Q: A lone tryptophan sits in a helix at this site on a recombinase from Lactobacillus equicursoris. How does a 79-residue minibinder meet it?

Target: MAKFKNYHLDKYIDFEDNYGPIIEDSPEFGQILLDNKDCLEMFTRELEAKFTEKTVRKHLSNVEVYLNDFLALRLGEGPGEGCDVDNLNSFFSWMPSHLMYSDESTVKDTIAGLKRFFKLMLDKGVIEKVEYQEFLEMVKDNKEYWLEEMAQFNNFDDDSDFFFDY

Starting binder: MKYELKGLSVEEIDKYIEETVDELVKEGNYDELYNLLFYVHRYVITTDFPDIKARKKLLKMQKRIVKILDDNGGDIKKI

Computed backbone of the complex, before any changes:
């Protein structure tokens, strides 16, 4: 059983194009951020045992984007809701159009960070083995597609009329 | 500091941000330029634009702001 509460704060959203202010007004939003902080502190300790400070910062930054900018702020969900194949697939499709400095290496580095993060969550009993295995399978099945989406977005010429519809 | 972006067209948003950046740079007010960057970041990550060209323009504007801050001694990390 997951250690963290399931929040689903998206039930408070009436406005599709401005999710952040309404979710942040929920009294439970602060608790999501505290739960995320707890997970990230555990992750930091795990990473510091194995990696240089630079690599630790990179993995932390990439996982923090998923937990805080996507799950918490956009979906109103906590870290216990994070190892979900639909959420993660949506996250990787969300990255090209929403992150300032994203490219194919960002996708690869974020996959690596999330694999380590969710392995830790499995080891701590936050998620179940089947959830982790489904995540690994989803990554294997979709990685090339996410890389193609990122490359297509970044190859869009600003002086071109070429246009992709989402 | 809260900036008024809600309800504006993409072209109005681009013009508003560009003019605000130009004003703040002219004044040397890099502390407020940093605040603008945080607000634009929050707006971009929470808003779904139907137009990919519009989203690319806003991402380029964020990069422009970061460049200006870096060139003037700012310590900008990934937002």

A: Binder Ile45, in helix 2, rests against that residue, target Trp94. The following loop reaches target Arg74 and His98, while helix 3 lies along target Met100, Phe153 and Phe156. All structures and binding outcomes here are computed, not measured.

Q: What does the binder swap F38Y do?

A: It outperforms the starting design in silico and becomes the baseline. Neither ring holds a steady target contact from this helix 2 position, and binder Lys60 loses its salt bridge to target Asp158, so the contacts leave the gain unexplained.

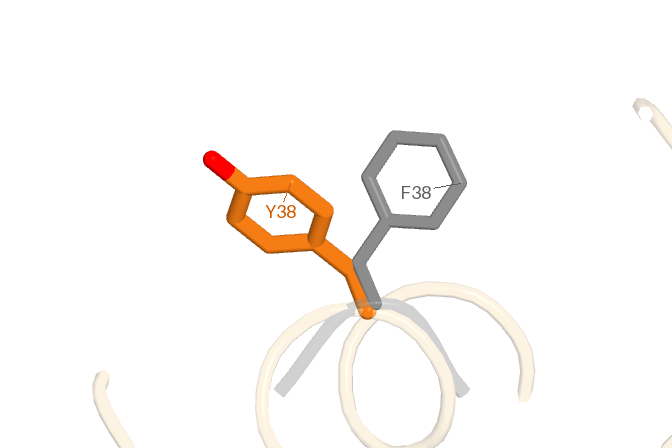
F38Y has no target residue near enough to draw; close-ups show old side chains in gray, new ones in orange and target residues in blue. These views use one predicted model apiece and draw its polar contacts as dashes; a bond that most other predictions lack is treated as absent in the text.

Q: And Q62F?

A: This swap is predicted to destabilize the complex greatly. Binder Gln62, in helix 3, lies against target Met100, but the mutant cannot be placed reliably. A rigid aromatic ring may fit poorly where a flexible, polar chain sits.

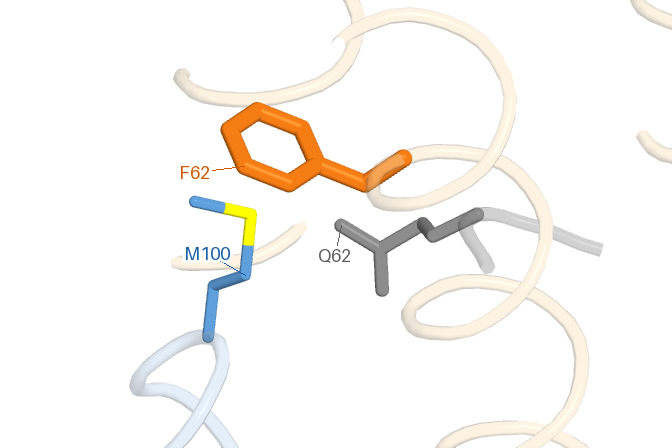
Q62F is shown beside target Met100.

Q: What about F49M, I52K and R55E together?

A: They outperform the baseline by a wide margin in silico, and all carry forward. Binder Met49, in the loop, has no lasting contact. In helix 3, Lys52 covers target Phe153 and Phe156 as isoleucine does, plausibly with its hydrocarbon stem. Glu55 still touches target Ser97 and Phe153, without arginine's hydrogen bond to the Ser97 backbone.

Binder Asp48 gains a hydrogen bond to target His98, and binder Leu59 settles against Ser97 and His98. Closer seating may help, but no single swap can take the credit.

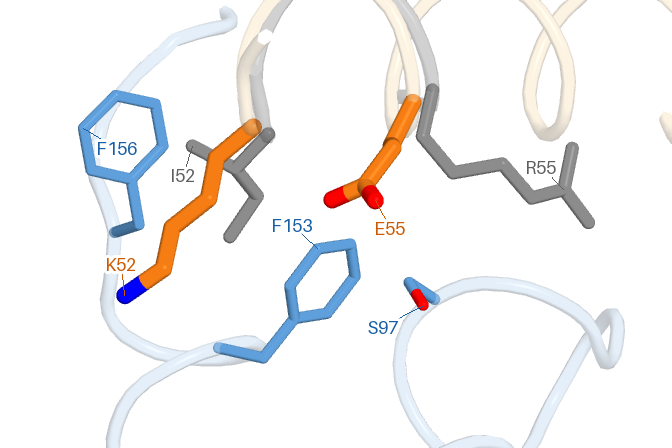
R55E and I52K appear with target Ser97, Phe153 and Phe156, the old binder laid onto the new pose.

Q: How do K53Q, K60P and K63F fare?

A: The mutant underperforms badly in silico, with no dependable pose. Of these helix 3 lysines, only Lys63 makes firm contact, against target Met100 and Tyr101. Losing it may matter, as may proline's tendency to break helices.

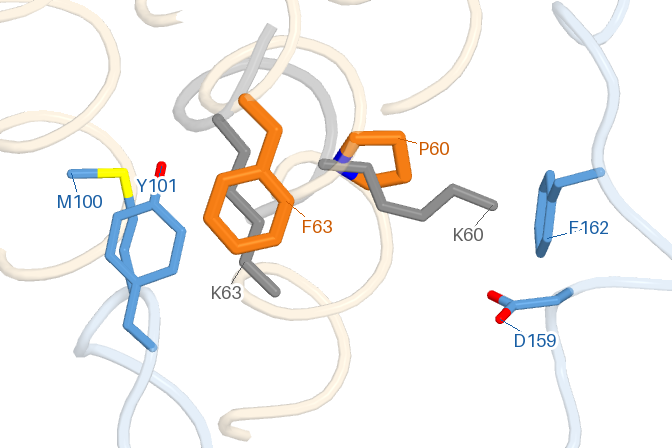
K63F and K60P are laid onto the earlier pose, near target Met100, Tyr101, Asp159 and Phe162.

Q: What comes of E55S with I68V?

A: The pair is predicted to stabilize the complex and joins the baseline. Binder Ser55 keeps glutamate's contacts with target Ser97 and Phe153, while position 68, also in helix 3, stays off the interface. A small, neutral side chain may sit more easily at 55, though the valine could contribute.

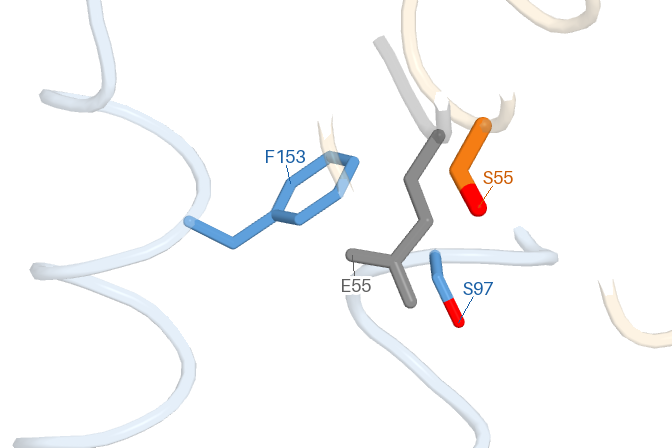
E55S is shown with target Ser97 and Phe153.

Q: And V44M, D48V and L59N?

A: Strong destabilization is predicted. Binder Met44 still meets target His98, but Val48 cannot make aspartate's salt bridge to target Arg74 or its hydrogen bond to His98, and touches target Asn18 in a shifted pose. Polar Asn59 only grazes the target Met100 and Phe153 that leucine packs against. Either loss could be costly.

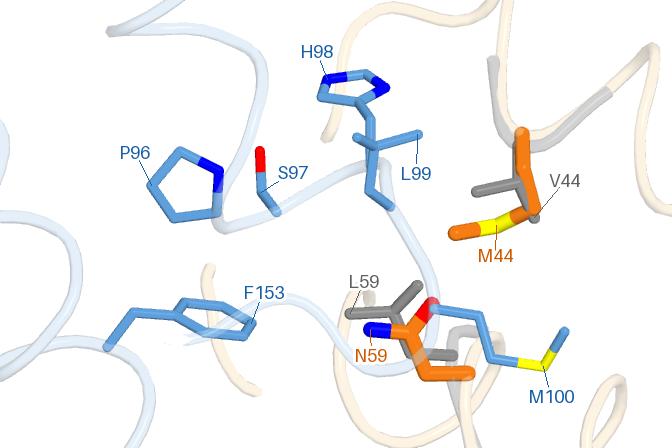
L59N and V44M appear among target Ser97, His98, Met100 and Phe153.

Q: What happens with Y43R and D48Q?

A: In silico, this mutant underperforms severely. Binder position 43, in helix 2, has no steady partner either way. Neutral Gln48 merely brushes target Arg74 and drops the bond to His98. The pose moves, and a new backbone hydrogen bond from binder Thr47 to Arg74 apparently cannot compensate.

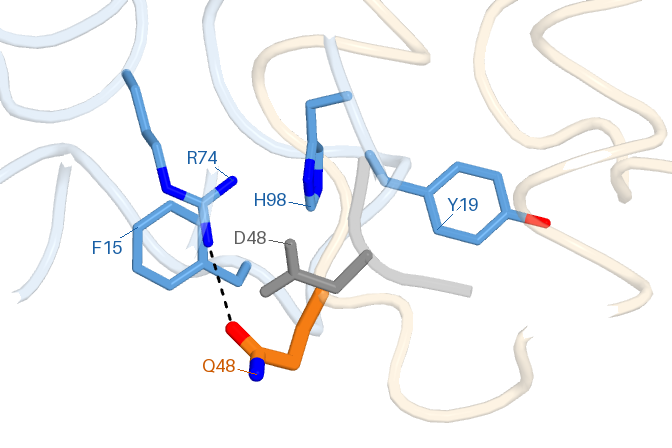
D48Q is shown near target Arg74 and His98.

Q: How about K6R, Y43L and V44A?

A: They are predicted to destabilize the complex sharply. Binder loop position 6 loses a faint touch on target Asp17 and Asn18, and Leu43 makes no steady contact. Shrinking Val44 to alanine nearly removes its packing on target His98, a possible cause, though replacing Tyr43 might also disturb the binder's fold.

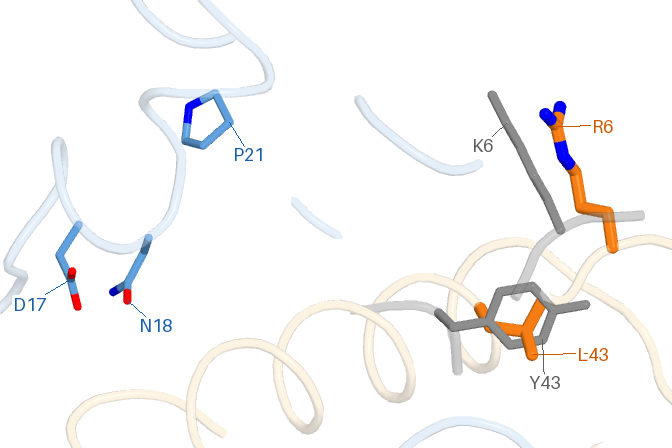
K6R and Y43L appear with target Asp17, Asn18 and Pro21.

Q: What do Y43P, K56G and K78Q do?

A: The mutant underperforms heavily in silico and has no trustworthy placement. Binder Lys56, in helix 3, hydrogen-bonds to the backbone of target Phe153, Asn154 and Phe156, which glycine has no side chain to reach. Tyr43 and the loop residue Lys78 lack steady contacts, but proline and glycine could each weaken a helix.

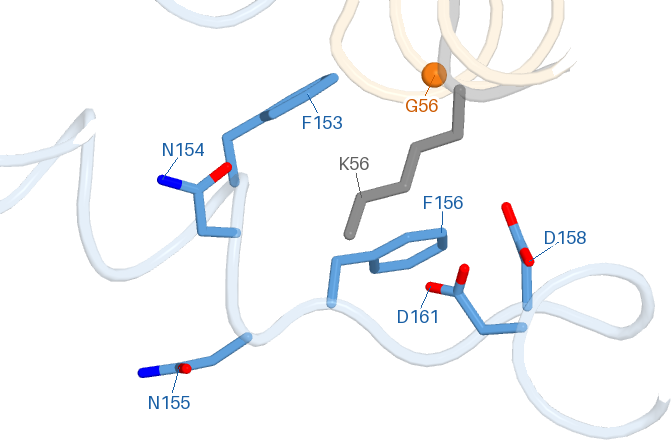
K56G is laid onto the earlier pose, near target Phe153, Asn154 and Phe156.

Q: And R42M with I45Q?

A: A large loss of stability is predicted. In binder helix 2, Met42 trades arginine's salt bridge to target Glu24 for contact with target Leu73. Gln45 still meets target Asp69 and Trp94, but loses Leu73 and the backbone hydrogen bonds to Arg74 and Trp94 as the pose shifts. Both charge pairing and hydrophobic fit seem to suffer.

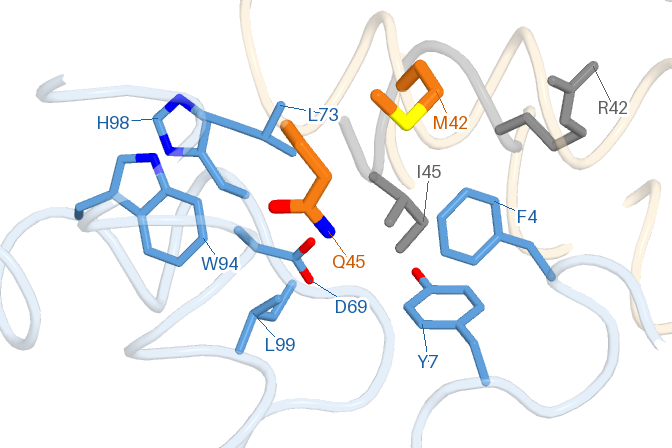
I45Q and R42M are shown with target Asp69, Leu73 and Trp94.

Q: What about K6A, E18K and G74Q?

A: This mutant outperforms the baseline in silico and replaces it. Binder Ala6 and Gln74, both in loops, have no steady contacts. In a shifted pose, binder Lys18 in helix 1 skims target Asp165 and Tyr166. A positive charge may suit that acidic tail, but so faint a contact explains little.

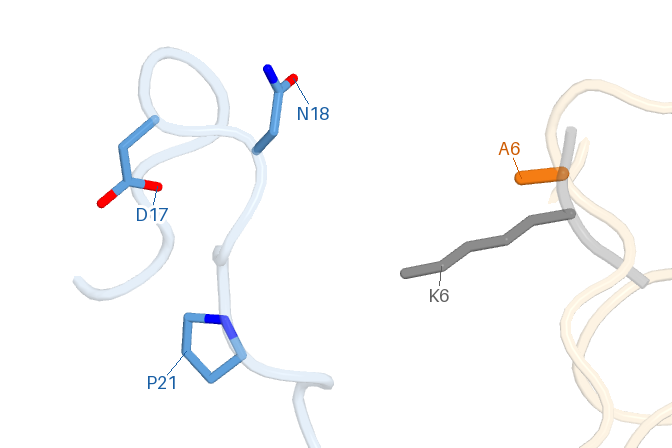
K6A appears near target Asp17, Asn18 and Pro21.

Q: How do Y38I, T46V and D48G fare?

A: They are predicted to destabilize the complex severely. Binder Tyr38 now hydrogen-bonds to target Glu24, which isoleucine cannot do. Val46 keeps target Leu73 and adds Tyr19, but Gly48 gives up the bonds to target Arg74 and His98. New hydrogen bonds from binder Asp14 to the target's tail do not appear to offset these losses.

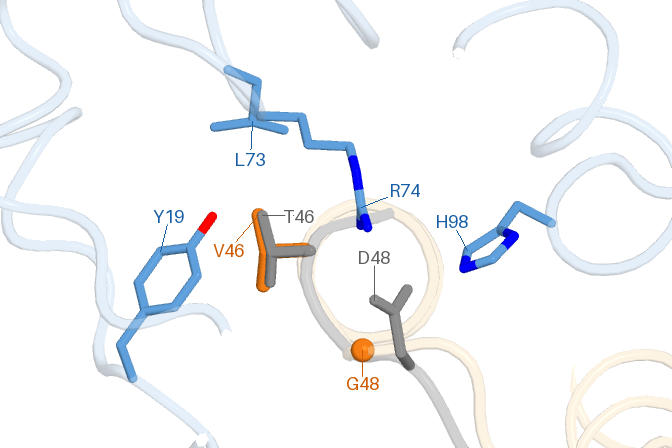
T46V and D48G are shown with target Tyr19, Leu73, Arg74 and His98.

Q: What does S55E do by itself?

A: It underperforms drastically in silico. Binder Ser55 nestles against target Ser97 and Phe153, whereas the glutamate mutant finds no reliable pose. An earlier baseline accommodates Glu55, so the cost of its size or charge probably depends on the surrounding sequence and pose.

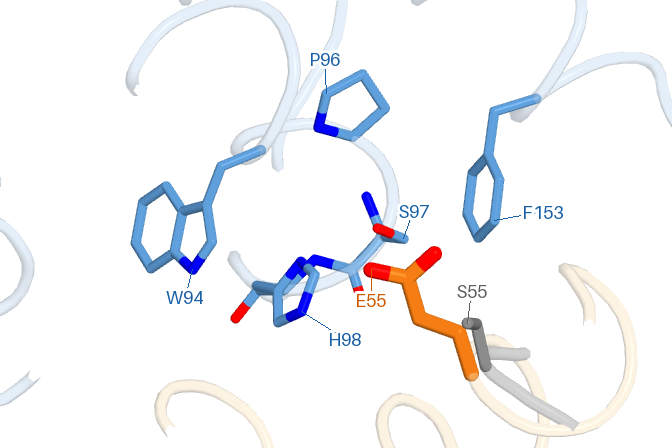
S55E is laid onto the earlier pose, near target Ser97, His98 and Phe153.

Q: And Y38F, S55Y and Q62E?

A: The prediction is a less stable complex. Binder Phe38 lacks the hydroxyl that bonds to target Glu24. Tyr55 adds contact with target His98, while binder Asp48 loses its hydrogen bond there, perhaps through crowding. Glu62 stays against target Met100.

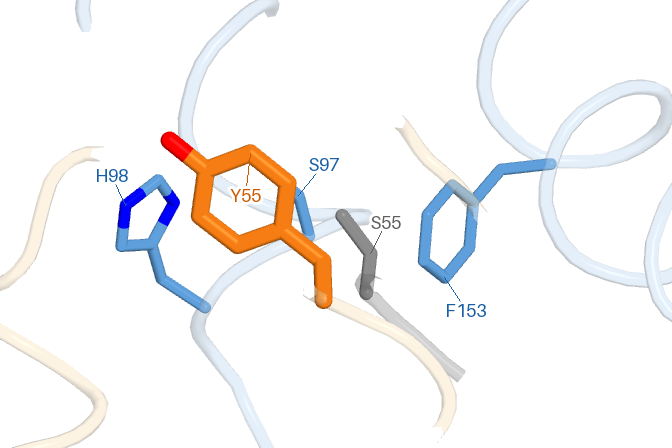
S55Y appears with target Ser97, His98 and Phe153.

Q: What comes of D48E, Q62K and K63R?

A: The mutant underperforms in silico. Binder Lys62 keeps target Met100, and Arg63 keeps Met100 and Tyr101. Glu48 preserves the salt bridge to target Arg74 but not the hydrogen bond to His98, suggesting that length matters alongside charge.

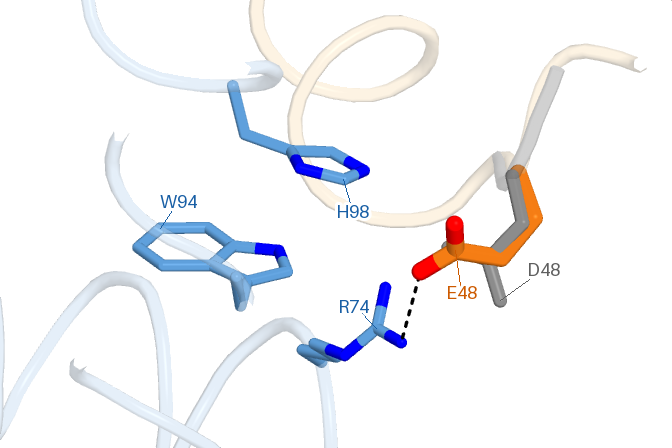
D48E is shown with target Arg74, Trp94 and His98.

Q: Which design is best overall?

A: The baseline carrying K6A, E18K, F38Y, F49M, I52K, R55S, I68V and G74Q. It far outperforms the start in silico, with a confidently predicted interface.

Final binder: MKYELAGLSVEEIDKYIKETVDELVKEGNYDELYNLLYYVHRYVITTDMPDKKASKKLLKMQKRIVKVLDDNGQDIKKI

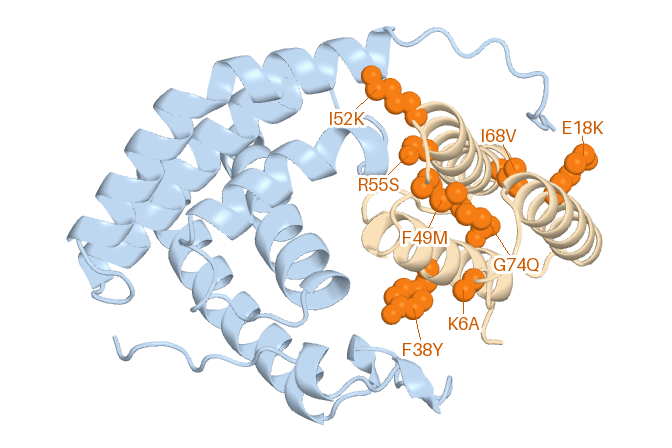
The final complex shows the target in pale blue, the binder in pale orange and side chains differing from the start as orange spheres.

Q: What does this target want from a binder?

A: In binder helix 2, the predictions favor a hydroxyl at 38 and a positive charge at 42 for target Glu24, with hydrophobic Val44 on target His98 and Ile45 on target Leu73 and Trp94. In the loop, they favor Asp48, whose short acidic chain engages both target Arg74 and His98.

Along helix 3, they favor Lys52 on target Phe153 and Phe156, Lys56 reaching the backbone there, small neutral Ser55 by target Ser97, and hydrophobic Leu59 and flexible Gln62 and Lys63 around target Met100.

They disfavor phenylalanine at 62 and, in the final setting, glutamate at 55. Replacing Asp48, making 45 or 59 polar, and putting proline or glycine into these helices also look unfavorable, though that evidence comes only from combined swaps.